# Fitting a helical minibinder to the loops of PxpB

A surface made largely of loops poses a mixed chemical problem. Its exposed rings offer nonpolar area to bury, but they lie among backbone amides and charged groups that need new partners once water is displaced. Such a site on the 5-oxoprolinase subunit PxpB from Actinomycetes was the target of a 72-residue, three-helix minibinder.

Target sequence: MRLRRCGTNAVLVEVDSLDEVEAVRAAVAAAGLPDVVELVPAARTVLVATRPGGLPAVRRVLADADLAHRSATGSAEVVIPVTYDGPDLDLVAETAGLTRAEVVELHSGAEYQVAFCGFAPGFAYLVGLPDPLRQPRLDSPRTRVPAGSVGVAGEYTAAYPRATPGGWRLIGRTDAPLFDPRRPAPALLAPGDRVRFEATR

Starting binder: MKEKYYKAFAALVKELMPGITDEQVKMFADDYLGYYFQMLDEAENDPEEYQEAADEMLEFMEEEAELWRRYR

The two are predicted to dock like this:
């Protein structure tokens, strides 16, 4: 589901089917939001119009509905494609007593789960990291970690949604949109989601 | 001096993220304030690069707080 702004007091919800249109309409209607003044379903959209200040509550309802939908289809893992060309891949391999290929096999072969979200929106701390891949942080942080960098620190692995200074050891990169403000729940990953990394080369 | 900033950061994170544990708050503080102070220390050797990175970390933390307020 995607959100498109329609002026200051309306949002257009874009979905892929009539069943999803009805699900969105029903979720907003069931929330009983006092500031919603118009709810207009169409073939692939729902227009939600509000009084001034009403959109934040609508966005919360839509985020909850989108997360519930993702959970209801939840035999599907979130698969994140990774190019394992990170600048610390050799350092991680050395620390683990492994080859680069073995690091990639272990990291991409594991099943992960989102334990909790980080302070940076779209950053999710993943548990399930194989023991050999447990790493200390860098001695000195990088002044710029590129967006999409995949890193390891302690028992966790994660992908950086935005460029930032940071000290996690970087093993790869992804082009997956970890944070997209057009989604009702902008973060790709939510607590409890199952995650797997897939090597792209 | 640093304790004051860690206390203020913890209060902000607990406000923005209800239900967060003290252990999680400490982890975030290490990943943000810890790096900020470490970059200030490293600026003695490369002041232009590390001072700029420290400034970006403060801006980044402010932006993240705004995103939480907007999308929570």
């Amino acid at each position: 589901m995607r959100l498109r702004r329609c002026g200051t007091n309306a949002v257009l919800v874009e979905v892929d089917s009539l069943d999803e249109v009805e699900a969105v309409r029903a979720a907003v209607a069931a929330a009983g939001l006092p500031d919603v003044v118009e709810l207009v379903p169409a073939a692939r959209t729902v227009l939600v119009a509000t009084r001034p200040g009403g959109l934040p509550a609508v966005r919360r309802v839509l985020a909850d509905a989108d997360l519930a939908h993702r959970s209801a289809t939840g035999s599907a893992e979130v698969v994140i494609p990774v190019t394992y060309d990170g600048p610390d891949l050799d350092l991680v391999a050395e620390t683990a007593g492994l080859t680069r290929a073995e690091v990639v096999e272990l990291h991409s072969g594991a099943e992960y789960q989102v334990a909790f979200c980080g302070f940076a929106p779209g950053f999710a701390y993943l548990v399930g990291l194989p023991d050999p891949l447990r790493q200390p942080r860098l001695d000195s942080p990088r002044t710029r970690v590129p967006a999409g960098s995949v890193g390891v620190a302690g028992e966790y692995t994660a992908a950086y949604p935005r460029a930032t200074p940071g000290g996690w050891r970087l093993i790869g990169r992804t082009d997956a949109p970890l944070f997209d403000p057009r989604r009702p729940a902008p973060a790709l990953l939510a607590p409890g989601d199952r995650v797997r990394f897939e090597a792209t080369r | 001096m640093k304790e004051k900033y860690y206390k203020a950061f913890a209060a902000l994170v607990k406000e923005l993220m209800p239900g967060i544990t003290d252990e999680q708050v400490k982890m975030f503080a290490d990943d943000y304030l810890g790096y900020y102070f470490q970059m200030l220390d490293e600026a003695e050797n490369d002041p232009e690069e590390y001072q700029e990175a420290a400034d970006e970390m403060l801006e980044f933390m402010e932006e993240e707080a705004e995103l939480w307020r907007r999308y929570r």

In the starting model, all three binder helices gathered around target F119, in the loop running from G118 to P121. Salt bridges reached target arginines including R137 and R162. Every structure and outcome described here was computed rather than measured, so even the most plausible effect on binding remains a prediction.

## Y71T

The first candidate, Y71T near the end of helix 3, ranked far lower than the start. The binder's tyrosine had rested against target R59, F179 and P186, whereas the variant could not be placed reliably. A short, branched threonine probably could not span that patch.

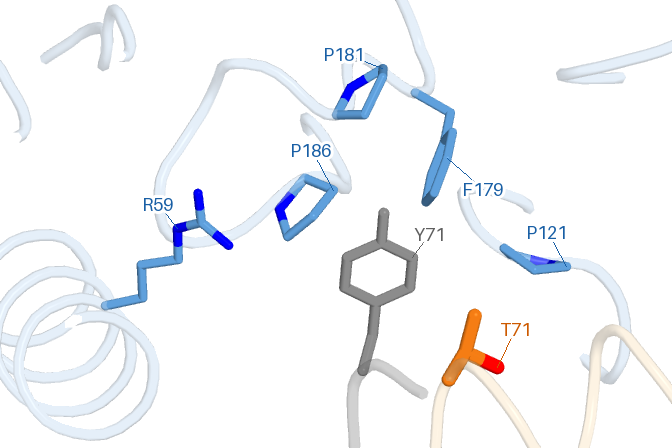
Y71T is shown with the old side chain in gray, the new in orange, and target R59, P121, F179, P181 and P186 in blue. The close-ups each come from a single predicted structure, whose polar contacts are dashed; the text goes by what most predictions agree on, which may be fewer bonds.

## F9I

With F9I in helix 1, predicted binding was greatly reduced. Binder F9 had helped enclose target F119, and no dependable complex emerged without it. Isoleucine is also hydrophobic, which suggested that the ring's reach or shape mattered.

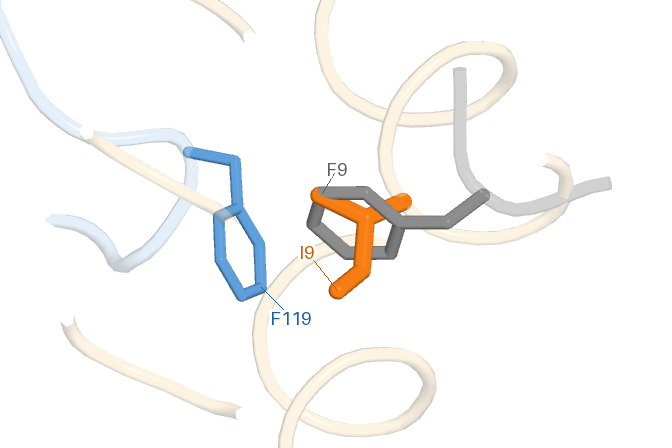
F9I is shown beside target F119.

## D30R and E64D

Computed binding went down sharply when D30R in helix 2 was paired with E64D in helix 3. Binder D30 had no lasting target contact, but E64 had lain along target F119, A120 and P121 and formed a salt bridge with R162. Aspartate may have been too short to do both jobs, although the uncertain model and the accompanying charge reversal left the cause open.

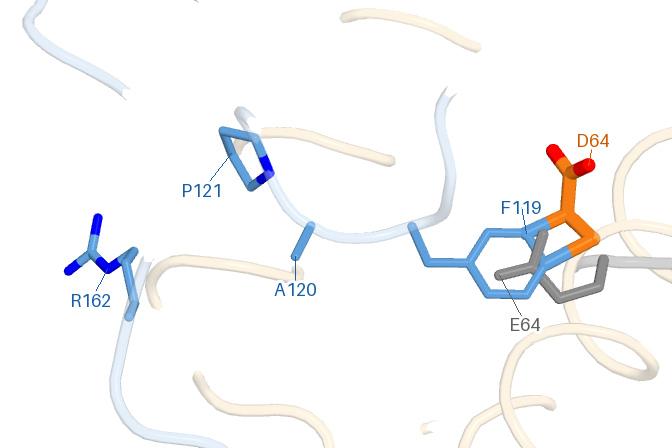
E64D is shown with target F119, A120, P121 and R162.

## E49P

E49P, in helix 3, was far inferior by the score. The glutamate had touched and hydrogen-bonded to target T143, while the variant found no convincing orientation. Proline lacks a backbone NH and restricts the chain, so it may have disturbed the helix.

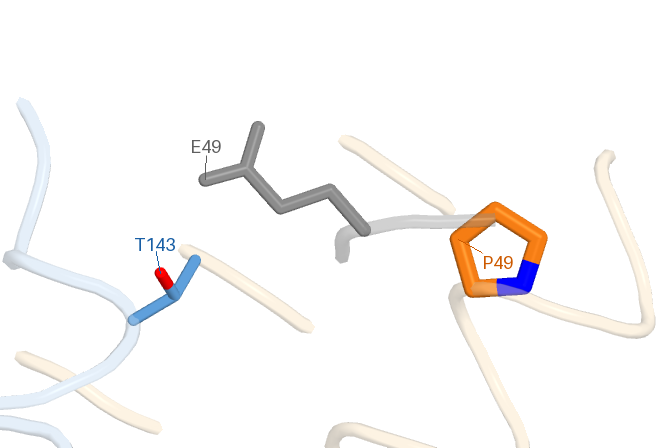
E49P is shown near target T143, with the variant laid onto the earlier design's pose.

## Y32K and E64V

Predicted affinity was lower for the candidate combining Y32K in helix 2 with E64V. Binder K32 lay against target F119 and F123 but lacked the tyrosine's hydrogen bond to the A120 backbone. Binder V64 still met target F119, giving up A120, P121 and the salt bridge to R162. Either the missing charge pair or a lysine among aromatic rings could have been responsible.

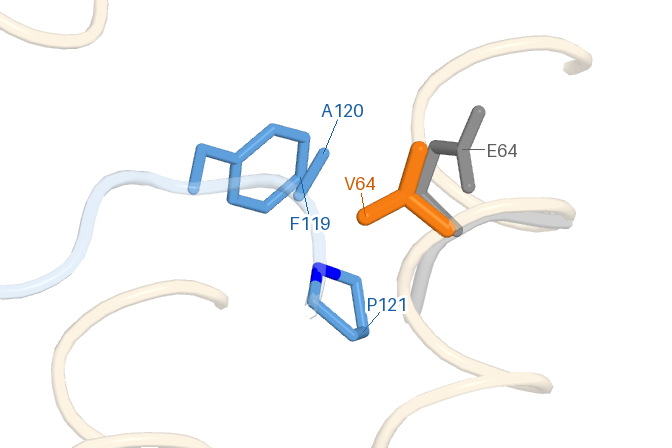
E64V is shown with target F119, A120 and P121, with the old binder laid onto the new pose.

## F60Y

F60Y, in helix 3, ranked far below the running best, which was still the starting design. The phenylalanine had fitted against target A120, R162 and T164, but the tyrosine variant gave no trustworthy placement. The added hydroxyl may have lacked room or a hydrogen-bonding partner.

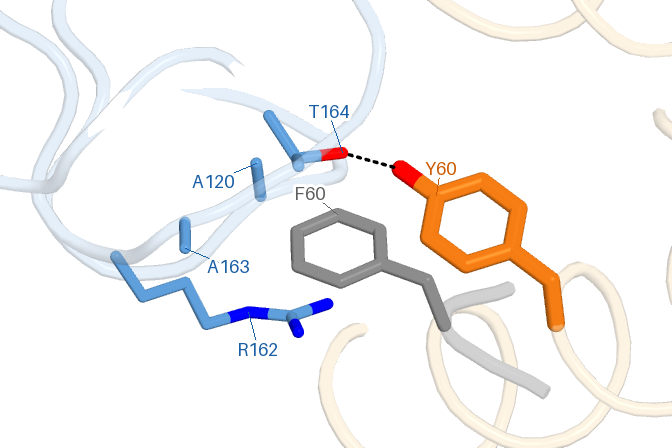
F60Y is shown with target A120, R162, A163 and T164.

## F28V

F28V, in helix 2, reduced predicted binding. The ring had covered target F116, G118, F119 and Y125, and valine kept all but G118. Nearby contacts shifted, with binder L12 meeting target F119 as binder V13 and M17 left it. Valine seemingly covered less of the loop and offered its backbone nothing in return.

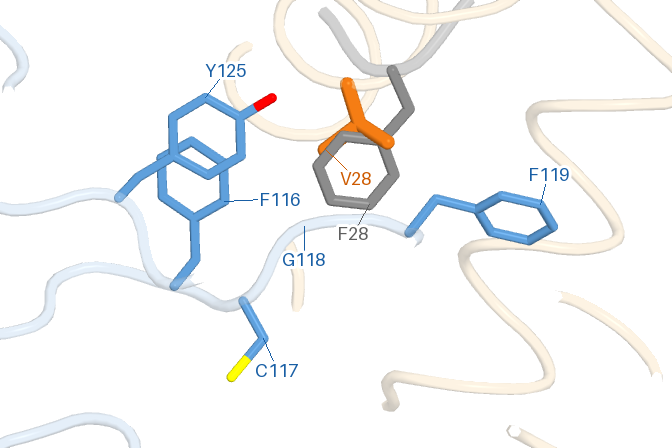
F28V is shown with target F116, C117, G118, F119 and Y125.

## Y71P

Predicted affinity was much lower with Y71P. No reliable arrangement replaced the one in which tyrosine met target R59, F179 and P186. Loss of the ring was again a likely cause, perhaps compounded by proline's strain on the helix.

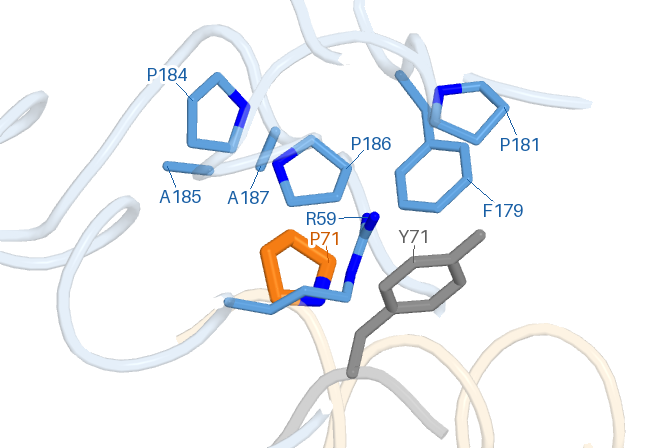
Y71P is shown laid onto the earlier design's pose, near target residues including R59, F179, P181 and P186.

## E49D

Shortening the acid at binder position 49, with E49D, sent computed binding far down. The original glutamate had reached target T143, but the variant's placement was too uncertain to show what aspartate did instead. The edit was not kept.

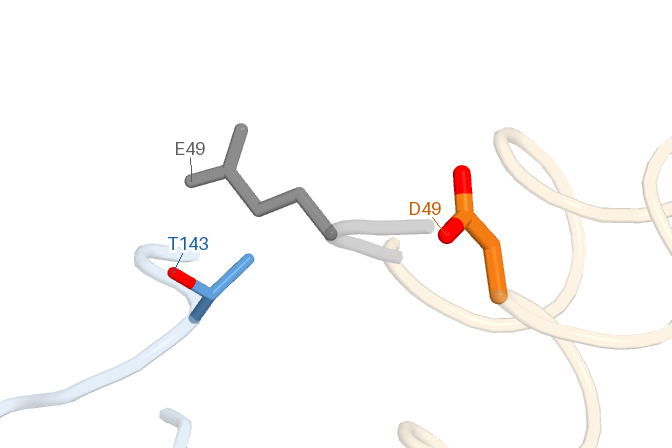
E49D is shown near target T143, with the variant laid onto the earlier design's pose.

## Y71E

The Y71E candidate was greatly inferior by the score. Glutamate could in principle have paired with target R59, yet no credible complex formed. Together with threonine and proline, it suggested that the patch around target F179 and P186 favored a broad ring.

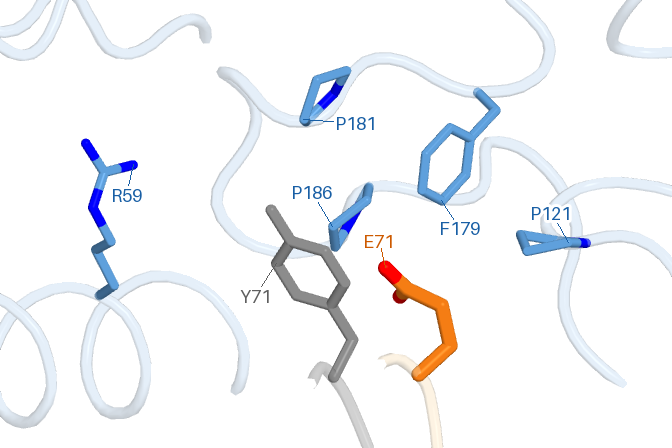
Y71E is shown with target R59, P121, F179, P181 and P186.

## L16G and E49S

Predicted binding was essentially unchanged by L16G in helix 1 together with E49S, so the start remained the running best. Binder L16 had only grazed target F119, and neither new residue held a target contact. Unless the edits offset each other, the hydrogen bond from position 49 to target T143 was dispensable, making its loss a poor explanation for the earlier results there.

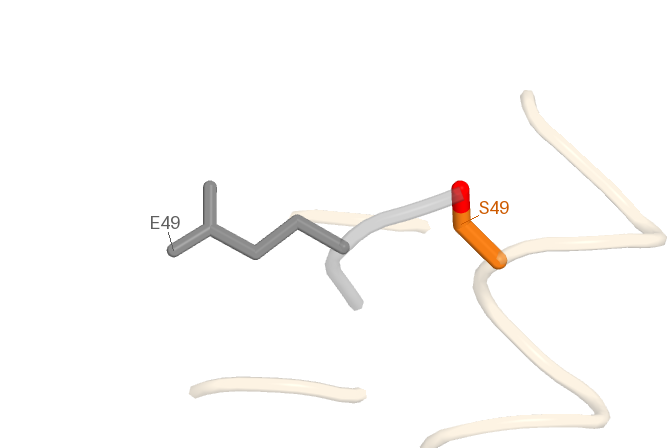
E49S is shown with the old binder laid onto the new pose and no target residue close enough to draw.

## F28N

F28N ranked higher and became the running best. Where phenylalanine had supplied only packing, asparagine hydrogen-bonded to the backbone of target C117 and F119 while staying against G118 and F119. Binder L12 and L16 also settled onto target F119, and binder E49 lost its hydrogen bond to target T143.

A side-chain amide can both donate and accept hydrogen bonds. Satisfying the loop's backbone plausibly repaid the loss of the ring in a way that valine could not.

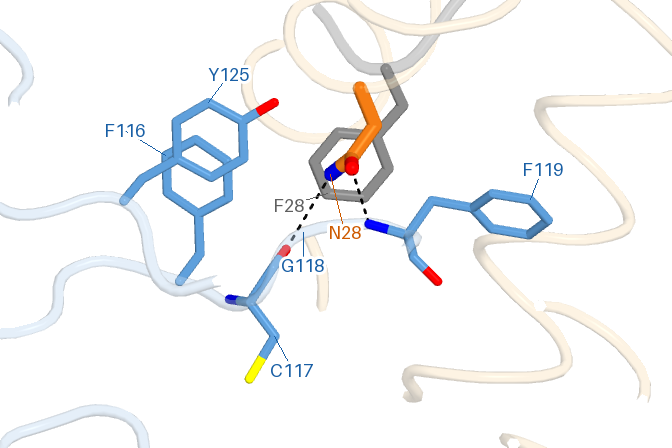
F28N is shown with target F116, C117, G118, F119 and Y125.

## E49D on the F28N design

Made on the design carrying N28, E49D greatly improved predicted binding and was carried forward. The glutamate had still touched target T143, whereas aspartate had no persistent partner. Binder Y35 now leaned on target T143, and binder Y32 gained target G118 and F123 while losing its hydrogen bond to A120.

The benefit may have come from this resettling of helix 2, though the contacts did not explain its size. The same edit had produced opposite outcomes in binders that differed only at position 28.

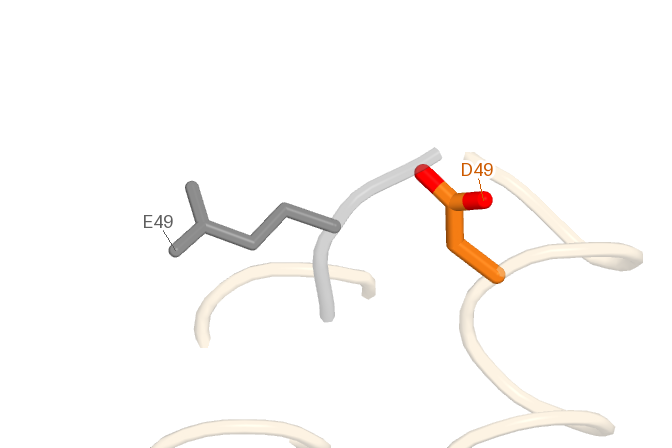
E49D is shown with the old binder laid onto the new pose and no target residue near enough to draw.

## Y32F and L40M

Computed binding went up with Y32F and L40M, both in helix 2, and the pair joined the running best. Binder F32 kept the tyrosine's contacts with target G118, F119, A120 and F123, while position 40 had no regular contact before or after. Binder Q38 gained a hydrogen bond to target S140. Removing a hydroxyl that no longer bonded to the target may have eased burial of the ring, but neither edit was tested alone.

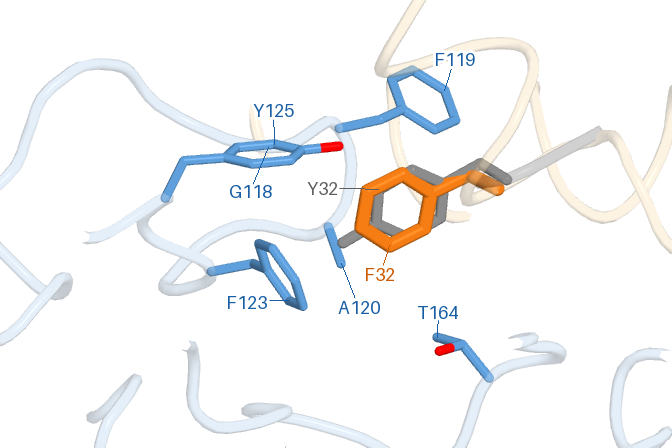
Y32F is shown with target G118, F119, A120, F123, Y125 and T164.

## M61I

M61I, in helix 3, ranked about level with the running best and was not adopted. Both side chains touched target F119, suggesting some freedom in hydrophobic shape here. Binder R70 also came near the like-charged target R5, without an evident net cost.

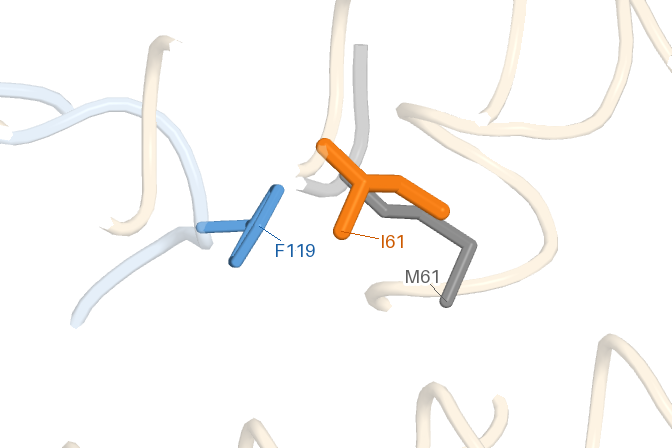
M61I is shown beside target F119.

## Q38K

Q38K, in helix 2, left predicted affinity about the same, and glutamine stayed. Lysine replaced the hydrogen bond to target S140 with simple packing, so that bond appeared to contribute little.

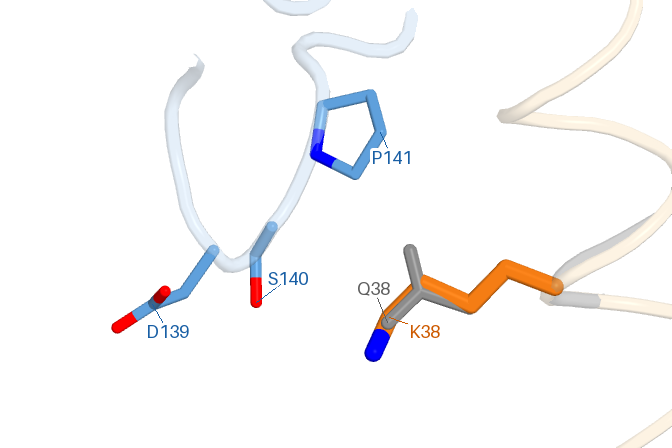
Q38K is shown with target D139, S140 and P141.

## N28Q and F60S

The candidate with N28Q and F60S was inferior by the score. Binder Q28 kept the hydrogen bond to the backbone of target C117 but not that to F119. Binder S60 lost the ring's contacts with target F119 and T164, and binder M17 and F32 drew away from target G118. An overlong amide, the missing ring or both could have accounted for the decline.

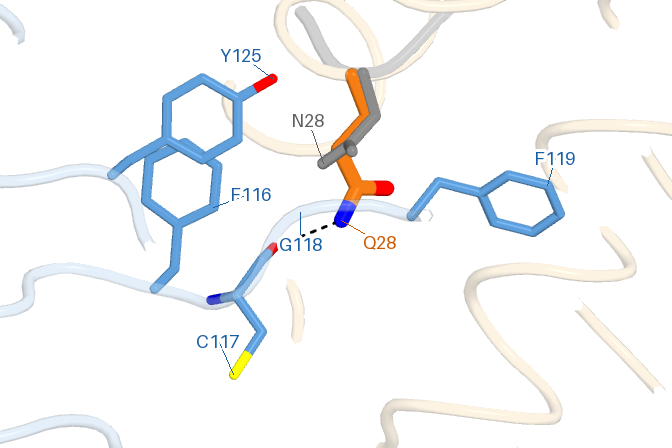
N28Q is shown with target F116, C117, G118, F119 and Y125.

## The design with F28N, Y32F, L40M and E49D

The overall best carried these four edits, ranked far higher than the start and had a confidently predicted interface.

Final binder: MKEKYYKAFAALVKELMPGITDEQVKMNADDFLGYYFQMMDEAENDPEDYQEAADEMLEFMEEEAELWRRYR

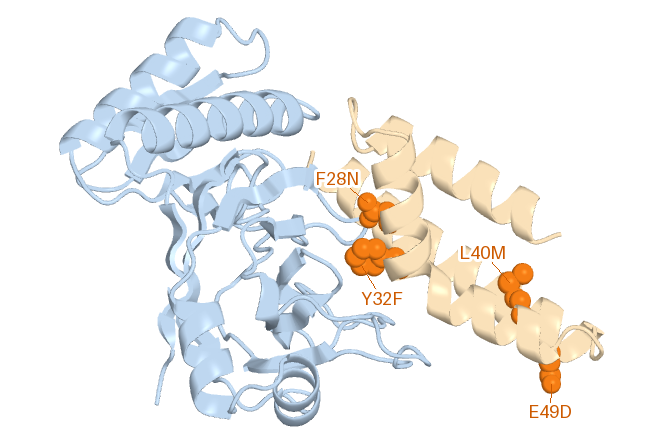
The final complex is shown with the target in pale blue, the binder in pale orange and the side chains that differ from the start as orange spheres.

The predictions favored a binder that surrounded target F119 with hydrophobic side chains while hydrogen-bonding to the adjacent backbone. Binder F9, L12, V13, F32, F60 and M61 formed the enclosure, and N28 and W68 supplied the backbone bonds. At position 28, a short amide was preferred to either nonpolar residue.

Around this center, the models retained acids at binder positions 31 and 64, opposite target R137 and R162. They also placed binder Y35 against target P141, T143 and P165, and binder Y71 against the patch around target F179. Isoleucine at 61 and lysine at 38 were tolerated, while aspartate at 49 was favored only once N28 was present.

The predictions argued against removing the rings at 9 and 71, adding a hydroxyl to F60 or placing proline at 49. Shortening E64, putting lysine at 32, lengthening N28 and shrinking F60 were disfavored with less certainty, since each came with a second edit.